Substitutions in a minibinder against a Bet v I/major latex protein domain

Our target is a Bet v I/major latex protein domain-containing protein from the 50 kb inversion clade of legumes. The site we are looking at combines an exposed strand with a neighbouring helix that carries both hydrophobic and charged side chains.

Here is the target sequence: MALTGKLSVEVTLQTPAAKYFNIFITQFHKFQNICERIHEAKMHEGDNWHVPHSVKNWTLIVDGKPIKLKEKIEAIDKENKSVTYNFFDGDISKNYKVFKVFLQVFEKSDGGASIKFTIEYEKISENVEAPYGFLEFFEKSAKDIDSHLLKA

And here is the starting minibinder, 89 residues long: MIRISDNEVELVDPDNGYSIEVKDSDDDNVAIIDMILMDGTPVRVTVEGDNLKPVFEADEDSAFAIVRDEDGEILYRMPLPAAVLAMVQ

The two are predicted to dock like this:
């Protein structure tokens, strides 16, 4: 029985890659005002949203239900336009021992971008479903952010 | 209009394109689902696991694109439009 797995969703964007990536490392605290599926976001530990080891509390809508979790930035790679997050505590720890989220923004030849969210997970038991509901959450949120950035 | 072939479903709206393609990859441990959403947005889902089986399945009142591993566990499931249900059963 496999308790570990990996799921990814890659969403094509109209916003250029550098501009899109920049919102994640400078305006992460504003996502609850941008994304329909983000109900609440609050600092838990630290005073800077955009540094490794800062910890945030989130209420997200996944599969139509509010869930609560903590998120910590593990790494930011500005050169490759990527961020590594760890999701933990709250409703995450009820089902998963490990829930890592890798985000990377790619430049496309047509001047647009794509964003890829990758979930690496370990379930607490074989009776737990794989977290594919989060892929729809990331997809919808990525589009909300793109729409926000495209408004003149 | 709905187009169905071996591992593909394409629902074409004259005003907006929508499609979903469940692909057999060269790697049995990787499954790929390519989509064009109702607003025209391309999306790719990738699932990694052991000897994956991407299929279209239906229950009583719903149709799904599903990725199962070698043990039959569902690693990914997405609902298909209701119009597809009659064609998958």
């Amino acid at each position: 029985m496999a308790l570990t797995g990996k799921l990814s969703v890659e969403v094509t964007l109209q916003t250029p890659a550098a501009k899109y990536f920049n919102i994640f490392i400078t305006q992460f605290h504003k996502f609850q005002n941008i994304c329909e599926r983000i109900h609440e976001a609050k600092m838990h530990e630290g005073d800077n949203w955009h540094v490794p080891h800062s910890v945030k509390n989130w209420t997200l809508i996944v599969d139509g239900k509010p869930i609560k979790l903590k998120e910590k930035i593990e790494a930011i790679d500005k050169e490759n336009k990527s961020v590594t997050y760890n999701f933990f505590d709250g409703d995450i720890s009820k089902n998963y021992k490990v829930f890592k989220v890798f985000l990377q923004v790619f430049e496309k030849s047509d001047g647009g971008a794509s964003i890829k969210f990758t979930i690496e997970y370990e379930k607490i038991s074989e009776n737990v479903e794989a977290p594919y509901g989060f892929l729809e959450f990331f997809e919808k949120s990525a589009k909300d952010i793109d729409s926000h950035l495209l408004k003149a | 209009m709905i187009r169905i072939s071996d591992n593909e479903v394409e629902l074409v709206d004259p005003d907006n394109g929508y499609s979903i393609e469940v692909k057999d990859s060269d790697d049995d441990n990787v499954a790929i689902i390519d989509m064009i959403l109702m607003d025209g947005t391309p999306v790719r889902v990738t699932v990694e696991g052991d000897n994956l089986k991407p299929v279209f399945e239906a229950d009583e009142d719903s149709a799904f694109a599903i990725v199962r591993d070698e043990d039959g566990e569902i690693l990914y499931r997405m609902p298909l439009p209701a119009a597809v249900l009659a064609m998958v059963q």

Every structure and every change in binding that follows is a computational prediction, with no measurement behind it.

At the start, the binder's fifth strand lies alongside the target's strand. Binder residues Pro42, Arg44, Thr46 and Glu48 make backbone hydrogen bonds with target residues Thr12, Glu10, Ser8 and Lys6, respectively. Over at the helix, the binder's Ile74, Tyr76 and Arg77 gather around target Tyr132, and binder Asp39 forms a salt bridge with target Lys143. Each mutant makes one substitution in the best binder so far, which we call the template, and is compared with it.

Mutant 1. We begin with proline 79 to glutamine, and the modelled interface is essentially unchanged. Neither side chain keeps up a contact with the target from this spot on the binder's eighth strand. Pro79 stays.

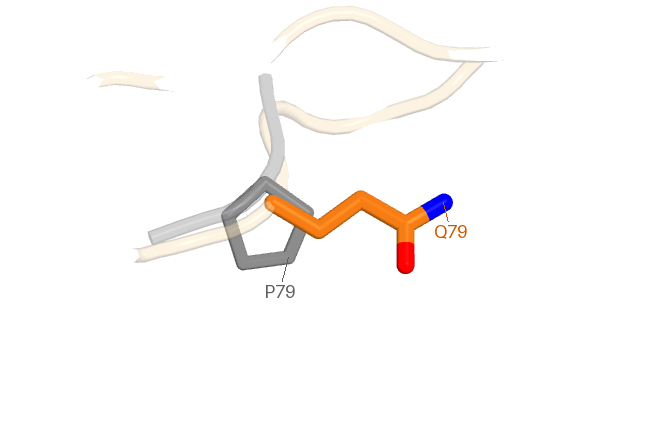
Proline 79 to glutamine, with the old side chain gray and the new one orange; target residues, blue in close-ups, are too distant to appear here. Each close-up shows one of several predicted models, with close polar atoms joined by dashes; the text counts only contacts that most of the models share.

Mutant 2. With arginine 77 to isoleucine, the modelled interface deteriorates sharply. Both residues rest against target Tyr132 from the eighth strand, so simply touching the ring is not enough. Arginine's long chain and flat, charged tip may suit an aromatic neighbour much better than a short, branched hydrocarbon does. We keep Arg77.

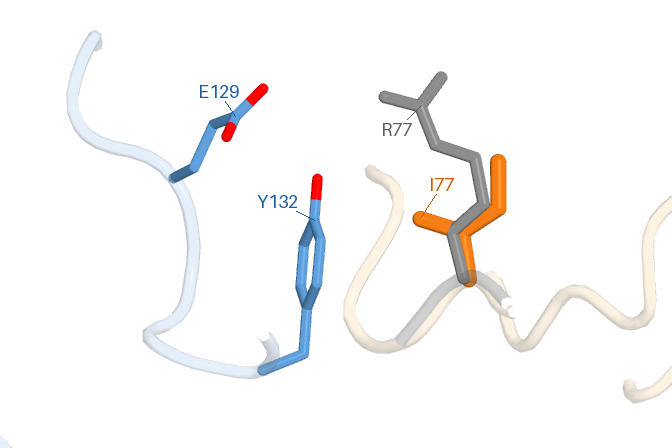
Arginine 77 to isoleucine, with target Glu129 and Tyr132.

Mutant 3. Changing methionine 78 to arginine is expected to enhance affinity. The methionine, also on the eighth strand, has no lasting contact with the target, whereas the arginine forms a salt bridge with Glu139 on the target helix. That new pairing of opposite charges is the likely source of the gain, and Arg78 enters the template.

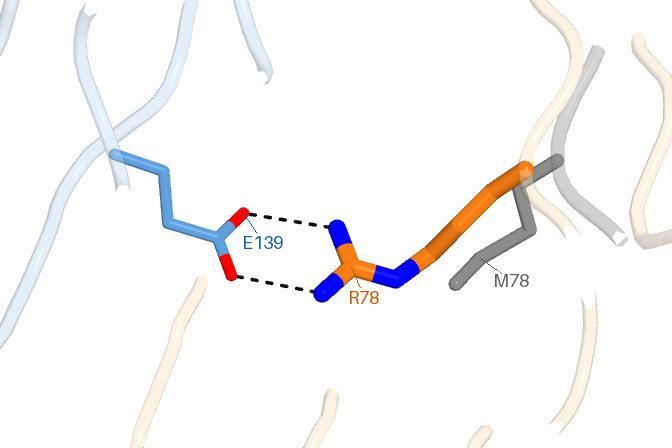
Methionine 78 to arginine, with target Glu139.

Mutant 4. Next comes glutamate 21 to arginine, and the modelled interface improves. This reverses a charge on the binder's third strand, but neither residue engages the target, so the contacts offer no explanation. We carry Arg21 forward alongside Arg78.

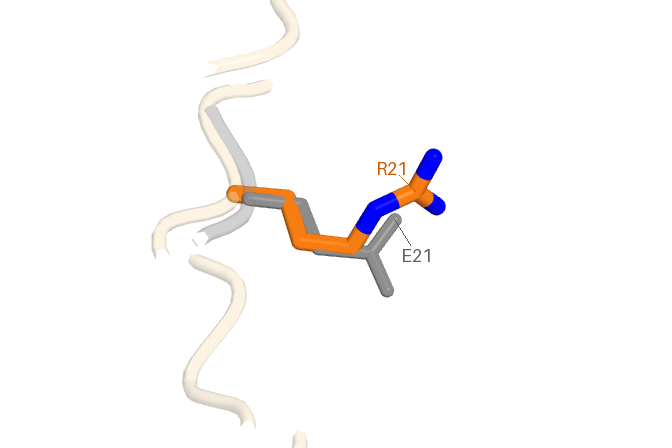
Glutamate 21 to arginine, with no target residue near enough to show.

Mutant 5. Arginine 44 to lysine leaves predicted affinity about where it was. This fifth-strand residue keeps its hydrogen bond to target Glu10, which uses only backbone atoms, and it keeps its positive charge. Elsewhere, binder Leu37 loses touch with target Lys143 at no evident cost. The template retains Arg44.

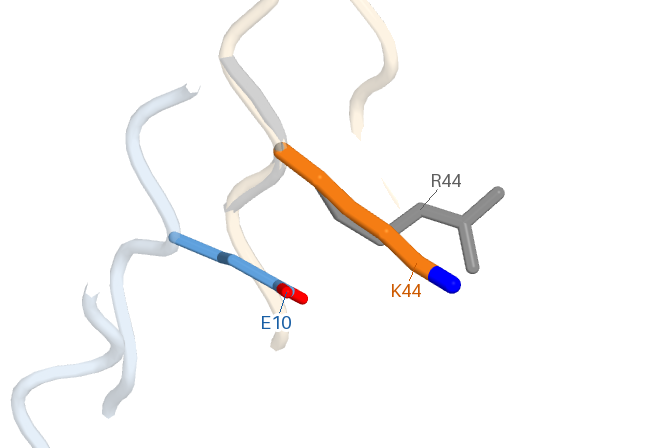
Arginine 44 to lysine, with target Glu10.

Mutant 6. When we take glutamate 48 to serine, the modelled interface holds steady. The glutamate lies against target Lys6, forms a salt bridge with it and bonds to its backbone. Serine preserves only the backbone hydrogen bond, which suggests that the side-chain contacts add little at this end of the paired strands. Glu48 remains.

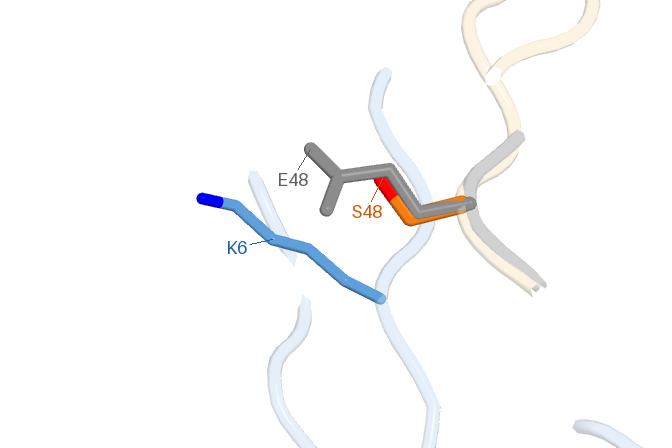
Glutamate 48 to serine, with target Lys6.

Mutant 7. Isoleucine 2 to leucine is expected to have little effect on affinity. One hydrophobic side chain replaces another on the binder's first strand, neither with a stable partner on the target, and the template stays as it is.

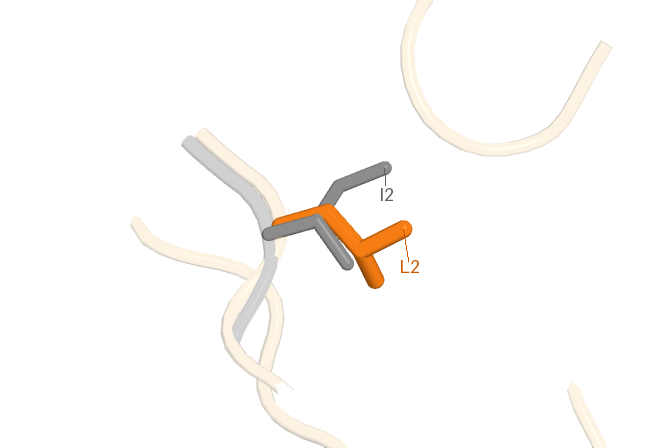
Isoleucine 2 to leucine, with no target residue in range.

Mutant 8. For threonine 46 to glutamine, the modelled interface comes out much the same. The backbone hydrogen bond to target Ser8 survives in the middle of the strand pairing, which apparently tolerates a longer polar side chain without profiting from it. We stay with Thr46.

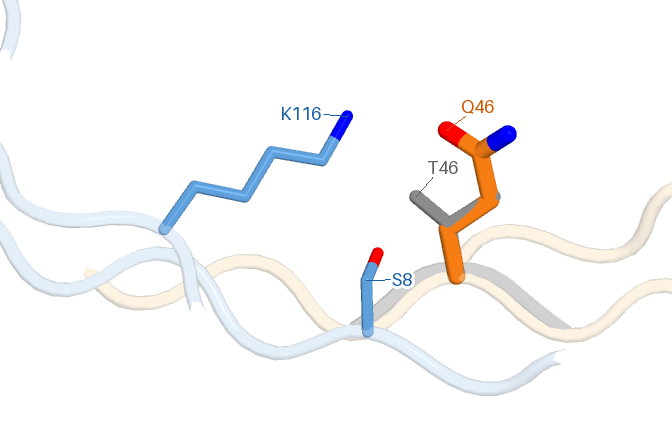
Threonine 46 to glutamine, with target Ser8 and Lys116.

Mutant 9. Arginine 77 to phenylalanine is expected to reduce affinity. Phenylalanine still lies against target Tyr132, as arginine and isoleucine do. Since both hydrophobic replacements fall short, we can infer that arginine supplies something beyond bulk, perhaps an attraction between its positive charge and the tyrosine ring. Arg77 keeps its place.

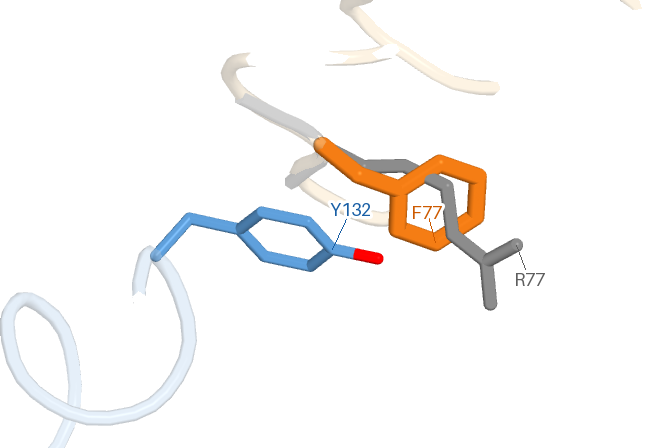
Arginine 77 to phenylalanine, with target Tyr132.

Mutant 10. Valine 55 to serine makes no appreciable difference to predicted affinity. On the binder's sixth strand, neither the hydrophobic nor the polar side chain holds on to the target. The contact between binder Leu37 and target Lys143 drops away, and the substitution is not retained.

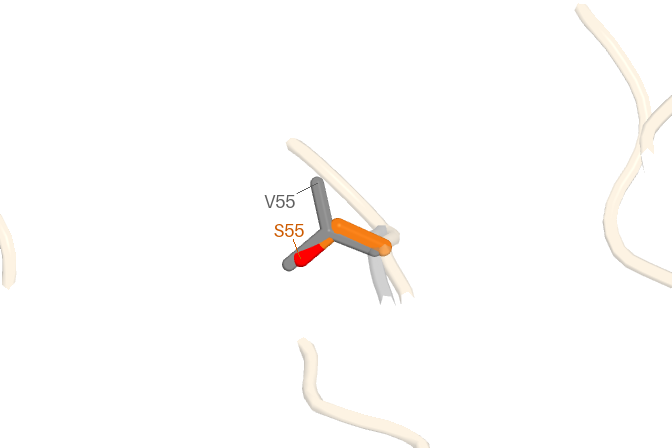
Valine 55 to serine, with no target residue close enough to draw.

Mutant 11. Now we change leucine 37 to aspartate, and the modelled interface neither improves nor deteriorates. On the fourth strand, the leucine leans on target Lys143. Aspartate makes a salt bridge with that lysine, but also brings its negative charge close to target Glu139, so attraction and repulsion may cancel. Meanwhile, binder Thr41 gains a contact with target Lys143, and binder Val43 loses one with target Val11. Leu37 stays.

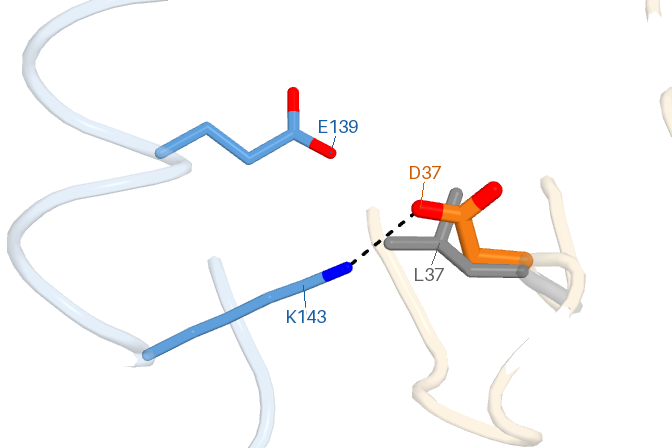
Leucine 37 to aspartate, with target Glu139 and Lys143.

Mutant 12. With isoleucine 74 to leucine, expected affinity hardly moves. Both side chains reach from a binder loop to sit against target Tyr132, so either hydrophobic shape seems to serve. The template keeps Ile74.

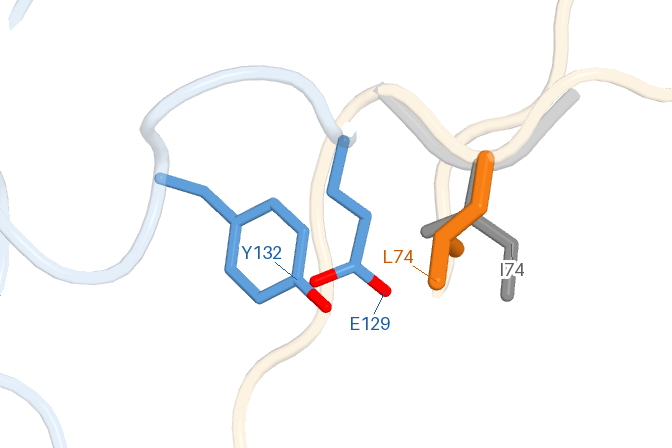
Isoleucine 74 to leucine, with target Glu129 and Tyr132.

Mutant 13. Leucine 75 to methionine gives a modelled interface on a par with the template's. This eighth-strand leucine only grazes target Leu7, Tyr121, Ala130 and Tyr132, and the more flexible methionine makes the same glancing contacts. We leave Leu75 in place.

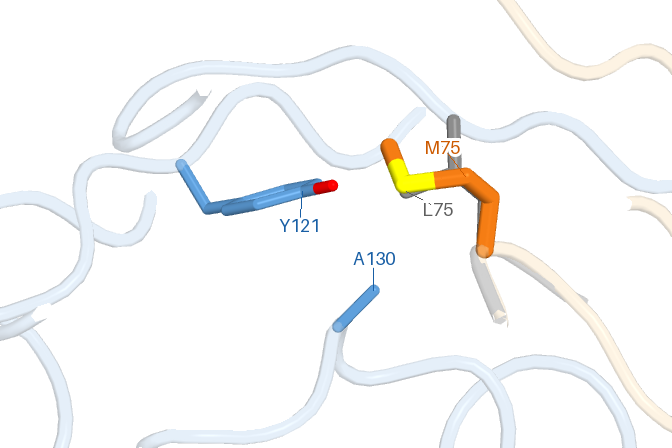
Leucine 75 to methionine, with target Tyr121 and Ala130.

Mutant 14. Taking valine 12 to isoleucine is predicted to be neutral for affinity. The slightly larger side chain on the binder's second strand has no regular contact with the target, just like the valine. Binder Leu37 again parts from target Lys143, and the template is unchanged.

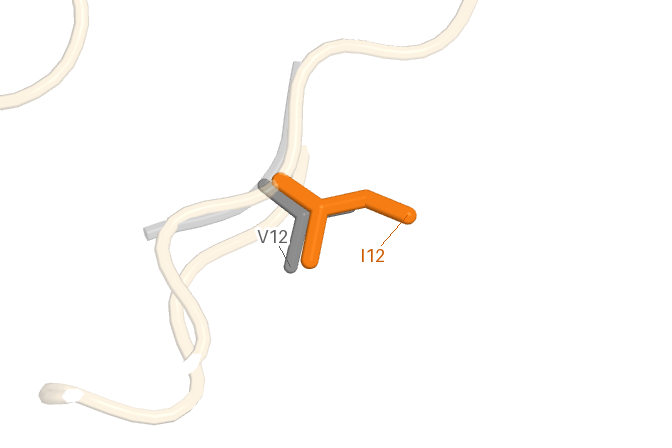
Valine 12 to isoleucine, with no target residue near enough to appear.

Mutant 15. With aspartate 24 to isoleucine, the modelled interface improves. Neither residue has a persistent target contact from the third strand, and binder Leu37 and Val43 actually lose their contacts with target Lys143 and Val11, respectively. The contacts therefore do not explain the gain. Isoleucine generally suits strands better than aspartate does, so it may help the binder's own fold. Ile24 joins the template.

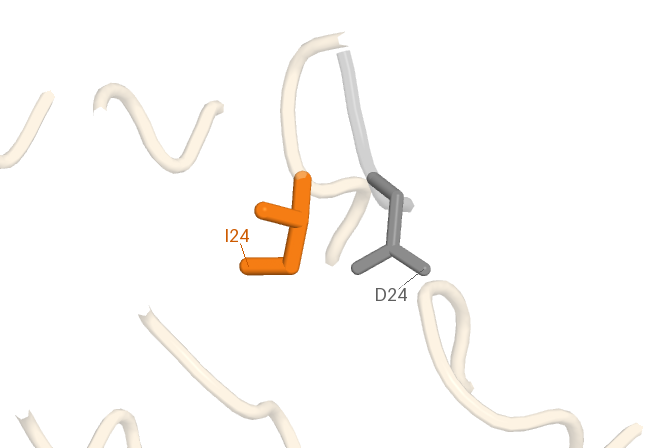
Aspartate 24 to isoleucine, with no target residue in range.

Mutant 16. Lysine 53 to arginine brings no real change in predicted affinity. The positive charge on the sixth strand is conserved, and neither residue settles against the target. We keep Lys53.

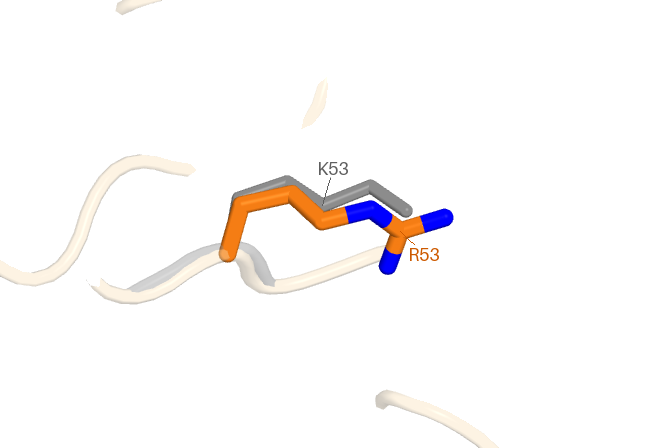
Lysine 53 to arginine, with no target residue close enough to show.

Mutant 17. We meet valine 55 to serine again, now in the template carrying Ile24, and the modelled interface is once more about the same. The position still lacks a consistent partner on the target, and Val55 remains.

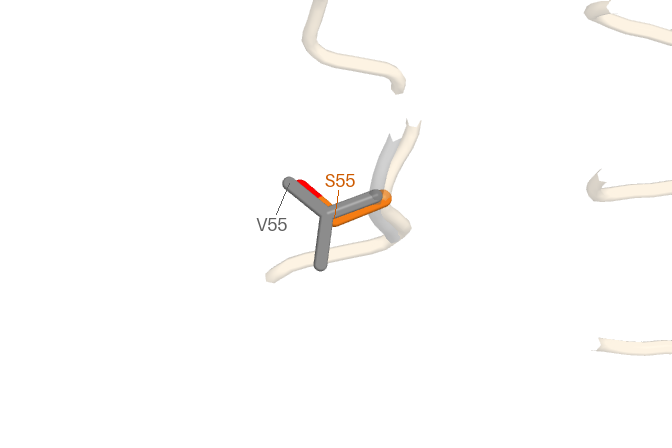
Valine 55 to serine, with no target residue near enough to draw.

Mutant 18. Glutamate 73 to glutamine is expected to leave affinity much as it is. In this binder loop, the glutamate rests against target Met1, while the neutral glutamine instead makes a hydrogen bond to target Lys123. It looks like an even trade, and Glu73 stays.

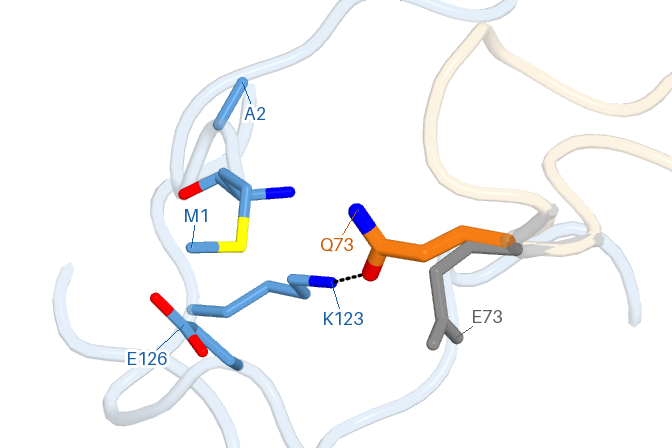
Glutamate 73 to glutamine, with target Met1, Ala2, Lys123 and Glu126.

The best design overall is therefore mutant 15, which combines methionine 78 to arginine, glutamate 21 to arginine and aspartate 24 to isoleucine. Its modelled interface improves greatly on that of the starting design and is predicted with confidence.

Its sequence is: MIRISDNEVELVDPDNGYSIRVKISDDDNVAIIDMILMDGTPVRVTVEGDNLKPVFEADEDSAFAIVRDEDGEILYRRPLPAAVLAMVQ

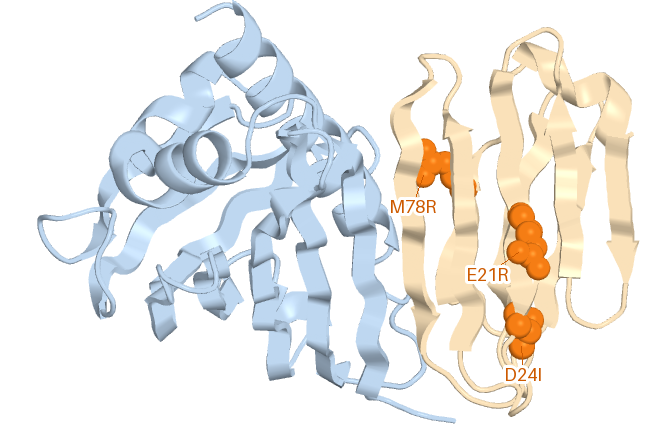
The whole final complex, with the target pale blue, the binder pale orange and the side chains that differ from the start as orange spheres.

So what does this target want from a binder? The predictions favor a strand that pairs with the target's backbone from Lys6 to Thr12. Binder positions 42, 44, 46 and 48 supply the hydrogen bonds, and the last three each accept the other polar side chain tried there. Between them, binder Val43, Val45 and Val47 lay small hydrophobic groups against target Glu139, Val9 and Leu7, although no mutant tests those valines.

At the helix, the favored design surrounds target Tyr132 with an aliphatic residue at binder position 74, a tyrosine at 76 that also reaches target Leu135, and an arginine at 77. It answers the helix's charges with binder Arg78 opposite target Glu139 and binder Asp39 opposite target Lys143. Away from the contacts, the predictions also prefer Arg21 and Ile24 in the binder, for reasons that remain uncertain.

The clearest thing to avoid is trading binder Arg77 for a hydrophobic residue such as isoleucine or phenylalanine. We should also be wary of assuming that every salt bridge raises predicted affinity: the one at binder position 48 appears dispensable, and the one made by aspartate at 37, close to a like charge, brings no net gain.